Side-chain replacements in an antibody Fv against a Brevundimonas TIGR01244 family phosphatase

Target, the TIGR01244 family phosphatase from Brevundimonas: MHEPKQLDFATFASGQLTPADVPLLQEHGFASLVNHRPEDEEIGQPASEAIRIAAETAGLRYVHLPVSGMPDAVAVQGTAEVLAALQPGEKVLMFCRSGMRSTAAWALARRSQGADPDTLREAAANAGYDLSRLPL

Starting Fv, with VH and VL each numbered sequentially: VH: EVQLVQSGAEVKKPGASVKVSCKASGYTFTDYAMHWVRQAPGQGLEWIGGIALANGRAFYRRKFQGRVTMTADTSTSTVYMELSSLRSEDTAVYYCARVHEYDLSSLGYWGQGTLVTVSS VL: DVQVTQSPSSLSASVGDRVTITCRSSQSDPYDYFDNPLSWYLHKPGKAPQLLIYEASIRASGVPDRFSGSGSGTDFTLTISSLQPEDFATYYCQQQYRLTLTFGQGTKVEIK

Predicted starting complex, target first:
Amino acid sequence: MHEPKQLDFATFASGQLTPADVPLLQEHGFASLVNHRPEDEEIGQPASEAIRIAAETAGLRYVHLPVSGMPDAVAVQGTAEVLAALQPGEKVLMFCRSGMRSTAAWALARRSQGADPDTLREAAANAGYDLSRLPL
Amino acid sequence: EVQLVQSGAEVKKPGASVKVSCKASGYTFTDYAMHWVRQAPGQGLEWIGGIALANGRAFYRRKFQGRVTMTADTSTSTVYMELSSLRSEDTAVYYCARVHEYDLSSLGYWGQGTLVTVSS
Amino acid sequence: DVQVTQSPSSLSASVGDRVTITCRSSQSDPYDYFDNPLSWYLHKPGKAPQLLIYEASIRASGVPDRFSGSGSGTDFTLTISSLQPEDFATYYCQQQYRLTLTFGQGTKVEIK
Repeated sequence: MHEPKQLDFATFASGQLTPADVPLLQEHGFASLVNHRPEDEEIGQPASEAIRIAAETAGLRYVHLPVSGMPDAVAVQGTAEVLAALQPGEKVLMFCRSGMRSTAAWALARRSQGADPDTLREAAANAGYDLSRLPL
Repeated sequence: EVQLVQSGAEVKKPGASVKVSCKASGYTFTDYAMHWVRQAPGQGLEWIGGIALANGRAFYRRKFQGRVTMTADTSTSTVYMELSSLRSEDTAVYYCARVHEYDLSSLGYWGQGTLVTVSS
Repeated sequence: DVQVTQSPSSLSASVGDRVTITCRSSQSDPYDYFDNPLSWYLHKPGKAPQLLIYEASIRASGVPDRFSGSGSGTDFTLTISSLQPEDFATYYCQQQYRLTLTFGQGTKVEIK
């Protein structure tokens, strides 16, 4: 399993998960899982449905918000809604192939809520994601 | 340790079929896709196709569509590639290759190769 | 399908030389605005290919520090900072677009 990288107090990003990884997320206190990866990007990529079943069986909320290239308005709004639905103390993991598109979607969602662009870029960089090309 | 051990060399006549096996060990067989790549004499590497082992779905380069079939036997951790209607230009070393743990678009582990010779 | 073109097709160099091989993709992967998965391989006659670089710039396990990869978008480079006798080989770049993998034509590196 790719190690989750922290973006803010409640939000983590990672690369691709398998269904077998999902129970580990529940054990580490995650309540919500967002899949930002389109289906069939790579041969052998776990299907969203398989991840969804594993997530719901483990008691995690699951949303599939595919991002192809730059996050679009639908993905950004959906990501913002997931963030807004978190209860105090809850954590969300967002993933795509590497975590980069999830980090971009998180940044745009927080930006739409008024977060400072430089703060978002710094948090992403500390997590290992370079957002210098993302318009914020 | 990840190991991919392929079946031995084959000599075939034009029009025949060949089935090459690739036995995997050292990891959970269904966690990773397996690909097949060939190299004809004096040529570069050429991707043939791949199979997702979690569900058995195979995907082939268009050039080989209709002549190649990839299958797997999870009980023996073995992947097979069958190429039909062989021609002399199918003479090549055929490799199985497993994807990398962190980048499923790259081929991290390779079998030793299987020479297939097609001659009359 | 994506076409991937390597340059040069061959080169001769001495031990200790810095060697640079380039790879150009005919288009960016539409999923790679921030990602551009391109891989580099070393292949010697009679041996299986060996992964050197994945994700354009990350060395595979056991690959010496003299190998480095860089680039994004459509232009990528493999650099061997100080060529060693064991580096005589053919090098391939490889990219995936959708469900198709494509190799470059190869670059043969010969030791003088």

Every structure described here, and every gain, loss or lack of change, was estimated by computation rather than measured.

1. The first step made the replacement VH L104G in CDR-H3 of the starting design, where the leucine had rested against target E42. It was predicted to be strongly advantageous, and the variant became the reference, the best design so far and the basis for further replacements. Glycine hardly reached E42, and a salt bridge from VH R57 to target D40 disappeared. An aliphatic side chain pressed against a charged residue may have cost more than its packing returned.

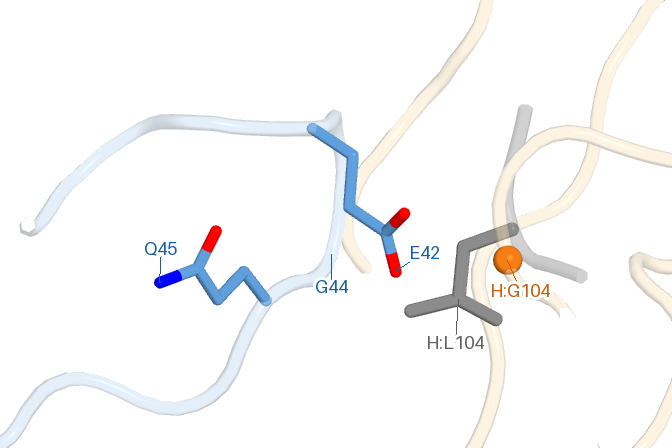
VH L104G beside target E42, G44 and Q45, with the old side chain in gray, the new residue in orange and the target in blue. Here and below, any dashes link polar atoms that lie close in one sampled model; the discussion ignores those that don't recur across predictions.

2. VL Y31W enlarged a CDR-L1 tyrosine that lay against target S68. The replacement was predicted to be damaging and was dropped. Tryptophan settled on target G69 and M70, while VL Y33 lost its contact with M70 and its hydrogen bonds to target R133. The larger ring probably competed with its neighbour.

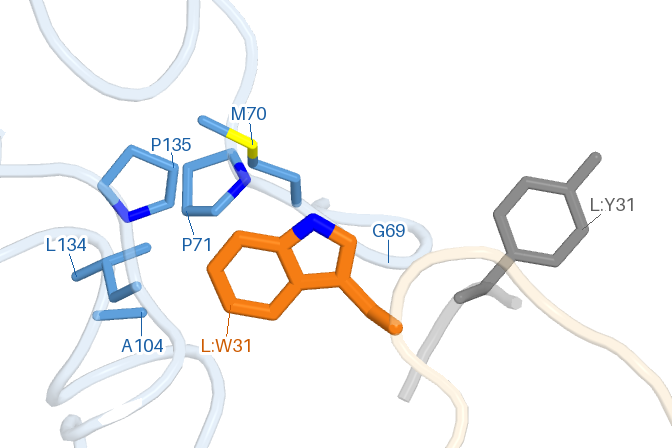
VL Y31W near target G69, M70 and L134, with the old binder superimposed on the new pose.

3. This step paired VH G104A, at the glycine grazing target E42, with VL Y31Q, at the tyrosine on target S68. Together they were predicted to be severely damaging, so the reference stood. Alanine packed against E42, while glutamine only brushed target S68 and G69. Either renewed nonpolar contact with the glutamate or loss of the ring could have been responsible.

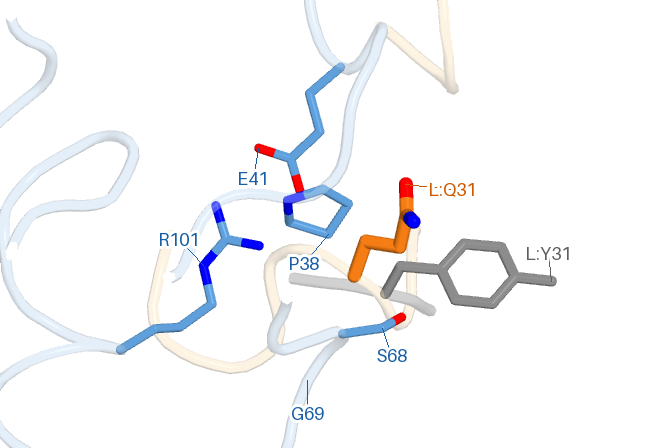
VL Y31Q with target E41, S68, G69 and R101.

4. VH D31T changed a CDR-H1 aspartate in faint contact with target T18, and VL Y31R changed the tyrosine on target S68. Predicted to be advantageous, both entered the reference. Threonine stayed at the fringe of T18, whereas VL R31 formed a hydrogen bond between its backbone and that of target G69, plus a backbone hydrogen bond to target R101. These bonds offer a plausible explanation, although neither replacement was tested alone.

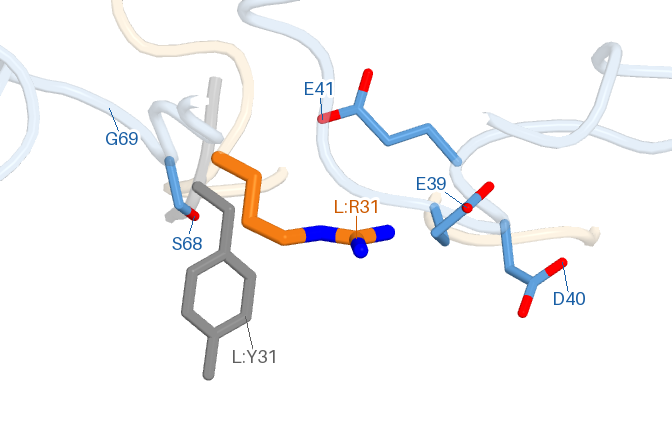
VL Y31R with target E39, D40, E41, S68 and G69.

5. VH Y102K replaced a CDR-H3 tyrosine lying on target H2, while VL F34V replaced a CDR-L1 phenylalanine nestled among target M70, M100, R101, A104 and L134. The predicted effect was severely damaging, and neither was kept. Lysine scarcely met H2, valine only skimmed target G69 and R101, and VL R31 lost its bond to G69. A restored salt bridge from VH R57 to target D40 and new packing of VL Y33 on target L134 did not compensate. Vacating the largely hydrophobic pocket probably mattered, though the lysine may also have contributed.

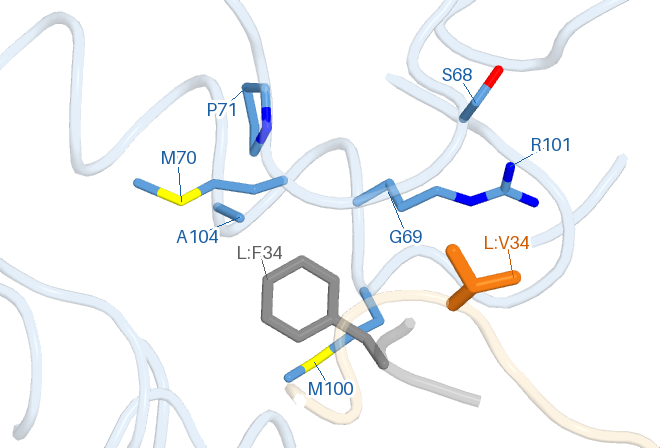
VL F34V among target G69, M70, M100, R101 and A104.

6. VL Y33Q altered a CDR-L1 tyrosine that covered target G69, M70 and R133 and hydrogen-bonded to R133. This was predicted to be damaging, and tyrosine stayed. Glutamine kept only marginal contact with M70 and R133, although VH Y102 gained a backbone hydrogen bond to target H2. A flexible amide apparently could not stand in for the broad face of the ring.

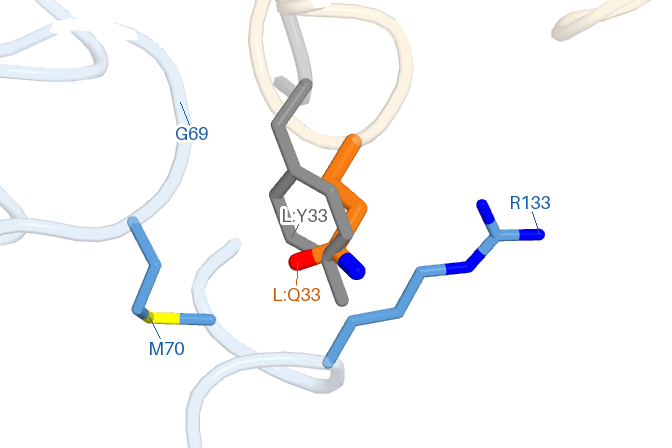
VL Y33Q with target G69, M70 and R133.

7. In CDR-H2, VH G50L added a side chain where glycine had just reached target I43. It was predicted to be severely damaging and was set aside. The complex could not be modelled reliably, so no contacts explain the result. There may simply have been no room for leucine.

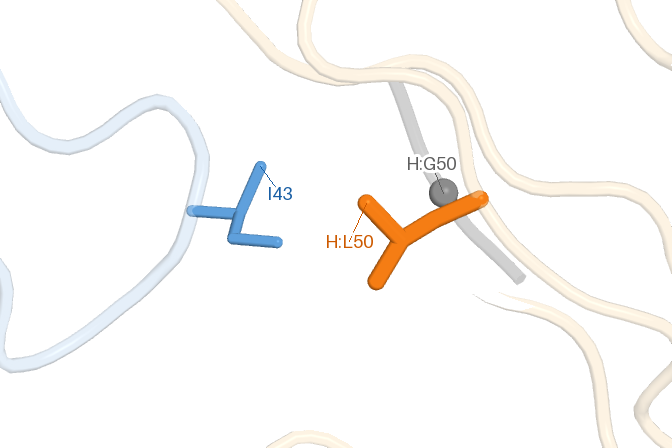
VH G50L beside target I43.

8. VH A52V, in CDR-H2, was combined with VH S105Y, in CDR-H3. The alanine had lightly touched target I43 and G44, and the serine target E42. The pair was predicted to be severely damaging, leaving the reference unchanged. No dependable binding arrangement emerged. Both side chains grew, so crowding at either site is possible.

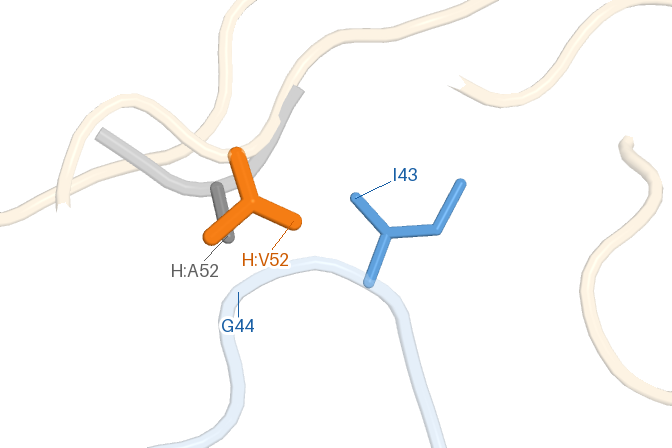
VH A52V beside target I43 and G44.

9. VH H35S shortened a CDR-H1 histidine that leaned on target I43. The replacement was predicted to be tolerated, with essentially no change, and the reference kept histidine. Serine made no lasting contact with the target, suggesting that this part of the packing around I43 contributed little.

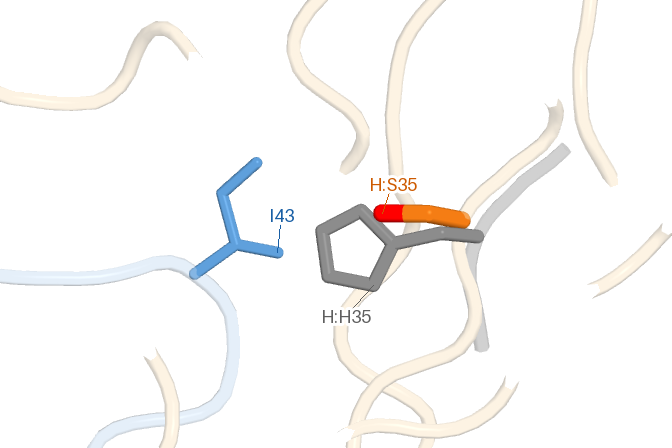
VH H35S beside target I43.

10. VH G50Y replaced the glycine at the edge of target I43, and VH Y102T the tyrosine on target H2. This combination, predicted to be severely damaging, was discarded. The Fv's placement was too uncertain for contacts to be read. As in step 7, bulk at VH position 50 may have obstructed the fit, but the threonine's share cannot be separated.

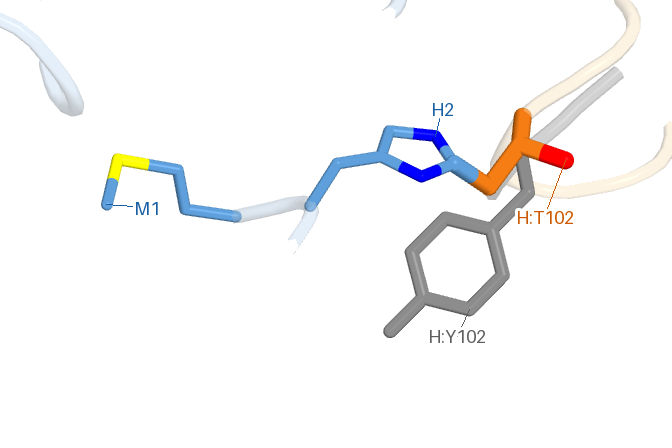
VH Y102T with target M1 and H2.

11. VH D103E lengthened the CDR-H3 aspartate salt-bridged to target R97, and VL R31T removed the arginine bonded to target G69 and R101. The step was predicted to be severely damaging and was not carried forward. Glutamate lay against R97 without the bridge, and threonine rested on target S68 without the backbone bonds. VH Y102 also lost its packing on target H2, while VH R57 regained its bridge to target D40. Either set of lost polar interactions might explain the decline.

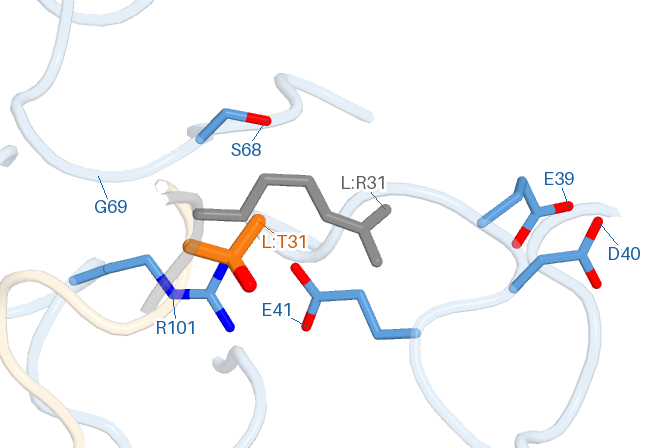
VL R31T with target E41, S68, G69 and R101.

12. VH Y102R, made alone, exchanged the tyrosine on target H2 for a positively charged residue. The predicted result was damaging, and the reference held. Arginine still lay against H2, so the contacts do not explain the difference. A neutral aromatic ring may suit that histidine better than a flexible cation does.

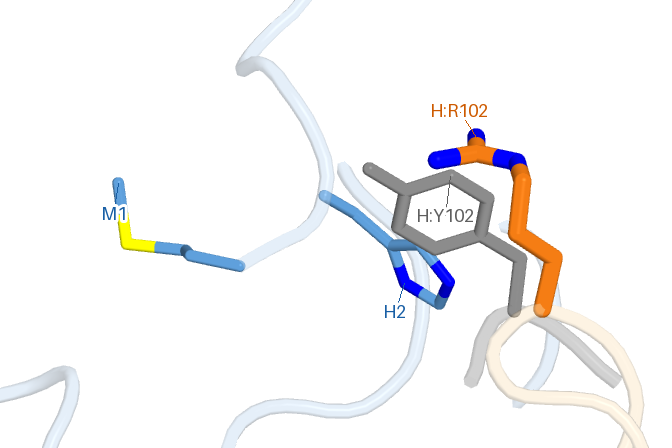
VH Y102R with target M1 and H2.

13. VL D32L replaced a CDR-L1 aspartate that formed a salt bridge with target R101 but also sat near the negative charge of target E41. Leucine was predicted to be advantageous and joined the reference. It packed against target R97. Relief of the repulsion, together with this packing, probably outweighed the lost bridge.

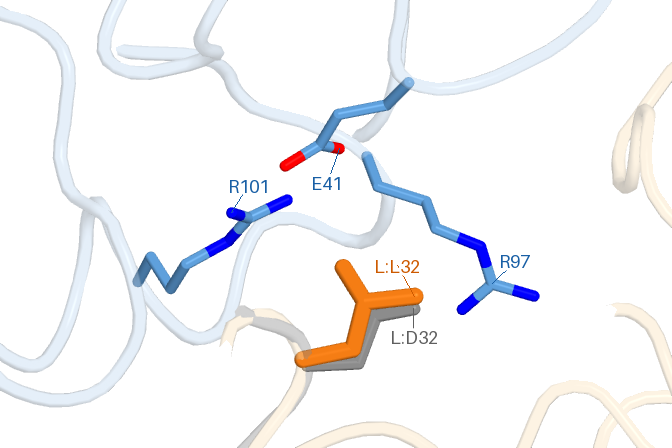
VL D32L among target E41, R97 and R101.

14. VH G104L put the starting leucine back where glycine made only glancing contact with target E42. The reversal was predicted to be damaging, so glycine remained. Leucine again pressed on E42, and framework residue VH W47 met target I43, but VH D103 now lay close to the like charge of E42. This supports the inference that leucine sat poorly beside the glutamate.

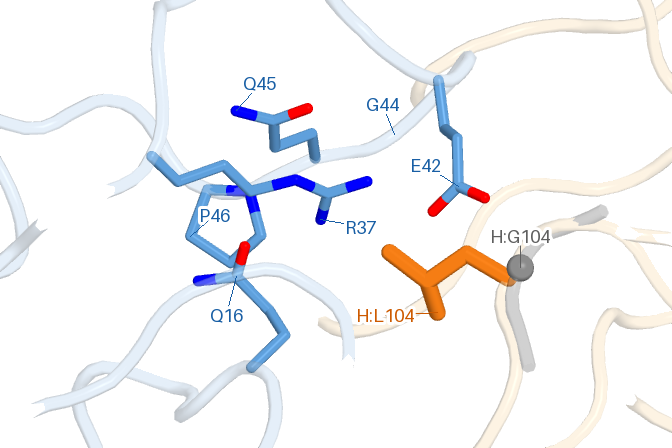
VH G104L with target R37, E42, G44 and Q45.

15. VH G104Y placed an aromatic ring at the same glycine bordering target E42. It was predicted to be tolerated, roughly level with the reference, which stayed as it was. Tyrosine spread across target E42, G44 and Q45, and VL Q96 gained packing on E42, though VH D103 again approached that residue's charge. The wider contact may have offset the cost, so size alone did not seem to govern this position.

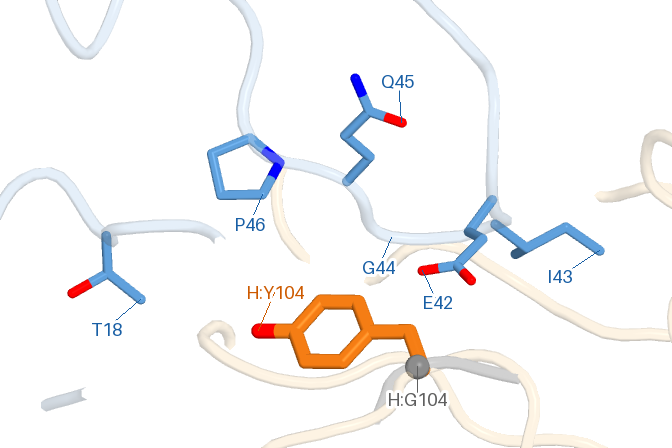
VH G104Y with target E42, I43, G44 and Q45.

16. VL R31Q changed the arginine bonded to target G69 and R101, and VL Y33W the tyrosine spanning target G69, M70 and R133. The pair was predicted to be severely damaging and was not adopted. Glutamine hydrogen-bonded to target E41 and lay on G69 but lacked arginine's backbone bonds, while tryptophan retained only packing on R133. VH S105 lost a hydrogen bond to target R97. Gains elsewhere, including a salt bridge from VL D35 to target R101, apparently could not balance these losses, and neither replacement can be blamed alone.

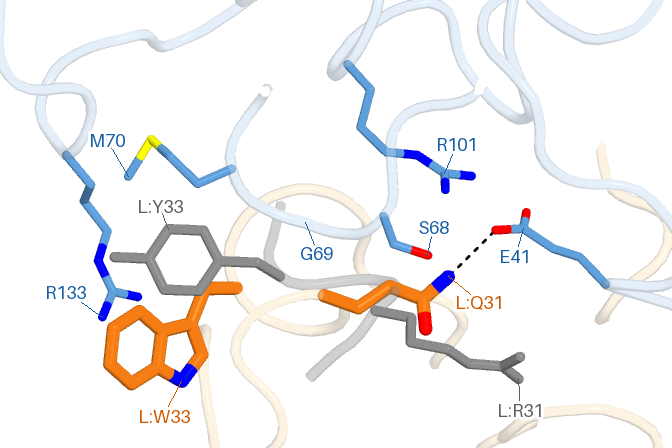
VL R31Q and VL Y33W with target E41, G69, M70, R101 and R133.

The best design overall was the reference from step 13, carrying VH D31T, VH L104G, VL Y31R and VL D32L. Its interface was modelled with confidence, and the combination was predicted to be strongly advantageous over the start.

Final Fv: VH: EVQLVQSGAEVKKPGASVKVSCKASGYTFTTYAMHWVRQAPGQGLEWIGGIALANGRAFYRRKFQGRVTMTADTSTSTVYMELSSLRSEDTAVYYCARVHEYDGSSLGYWGQGTLVTVSS VL: DVQVTQSPSSLSASVGDRVTITCRSSQSDPRLYFDNPLSWYLHKPGKAPQLLIYEASIRASGVPDRFSGSGSGTDFTLTISSLQPEDFATYYCQQQYRLTLTFGQGTKVEIK

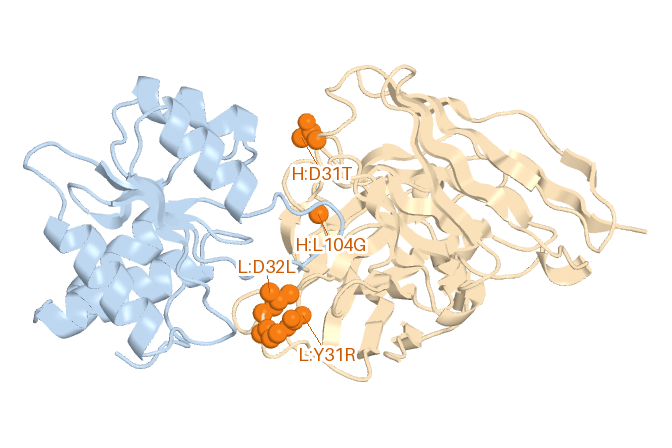
The final complex, with the target in pale blue, the Fv in pale orange and the side chains that differ from the start as orange spheres.

Against this target, the predictions favor a binder anchored by CDR-L1: tyrosine at VL 33 against target G69, M70 and R133, and leucine rather than aspartate at VL 32, near target E41 and R97. On the less direct evidence of paired replacements, they also favor phenylalanine at VL 34 in the pocket around target M100, and arginine at VL 31 with its backbone hydrogen bonds. Target R97 was met by the acidic VH D103, VL D35 and VL E55, though none was varied alone.

In VH, the predictions favor tyrosine at 102 against target H2 and glycine at 104 beside target E42, where tyrosine was tolerated and leucine is best avoided. Target I43 lay among VH A33, H35 and F59 and VL L99, with the histidine apparently dispensable. The predictions argue against bulk at VH 50, enlarging VH 52 and 105 together, and tryptophan at VL 31, whose new contacts seemed to come at a neighbour's expense.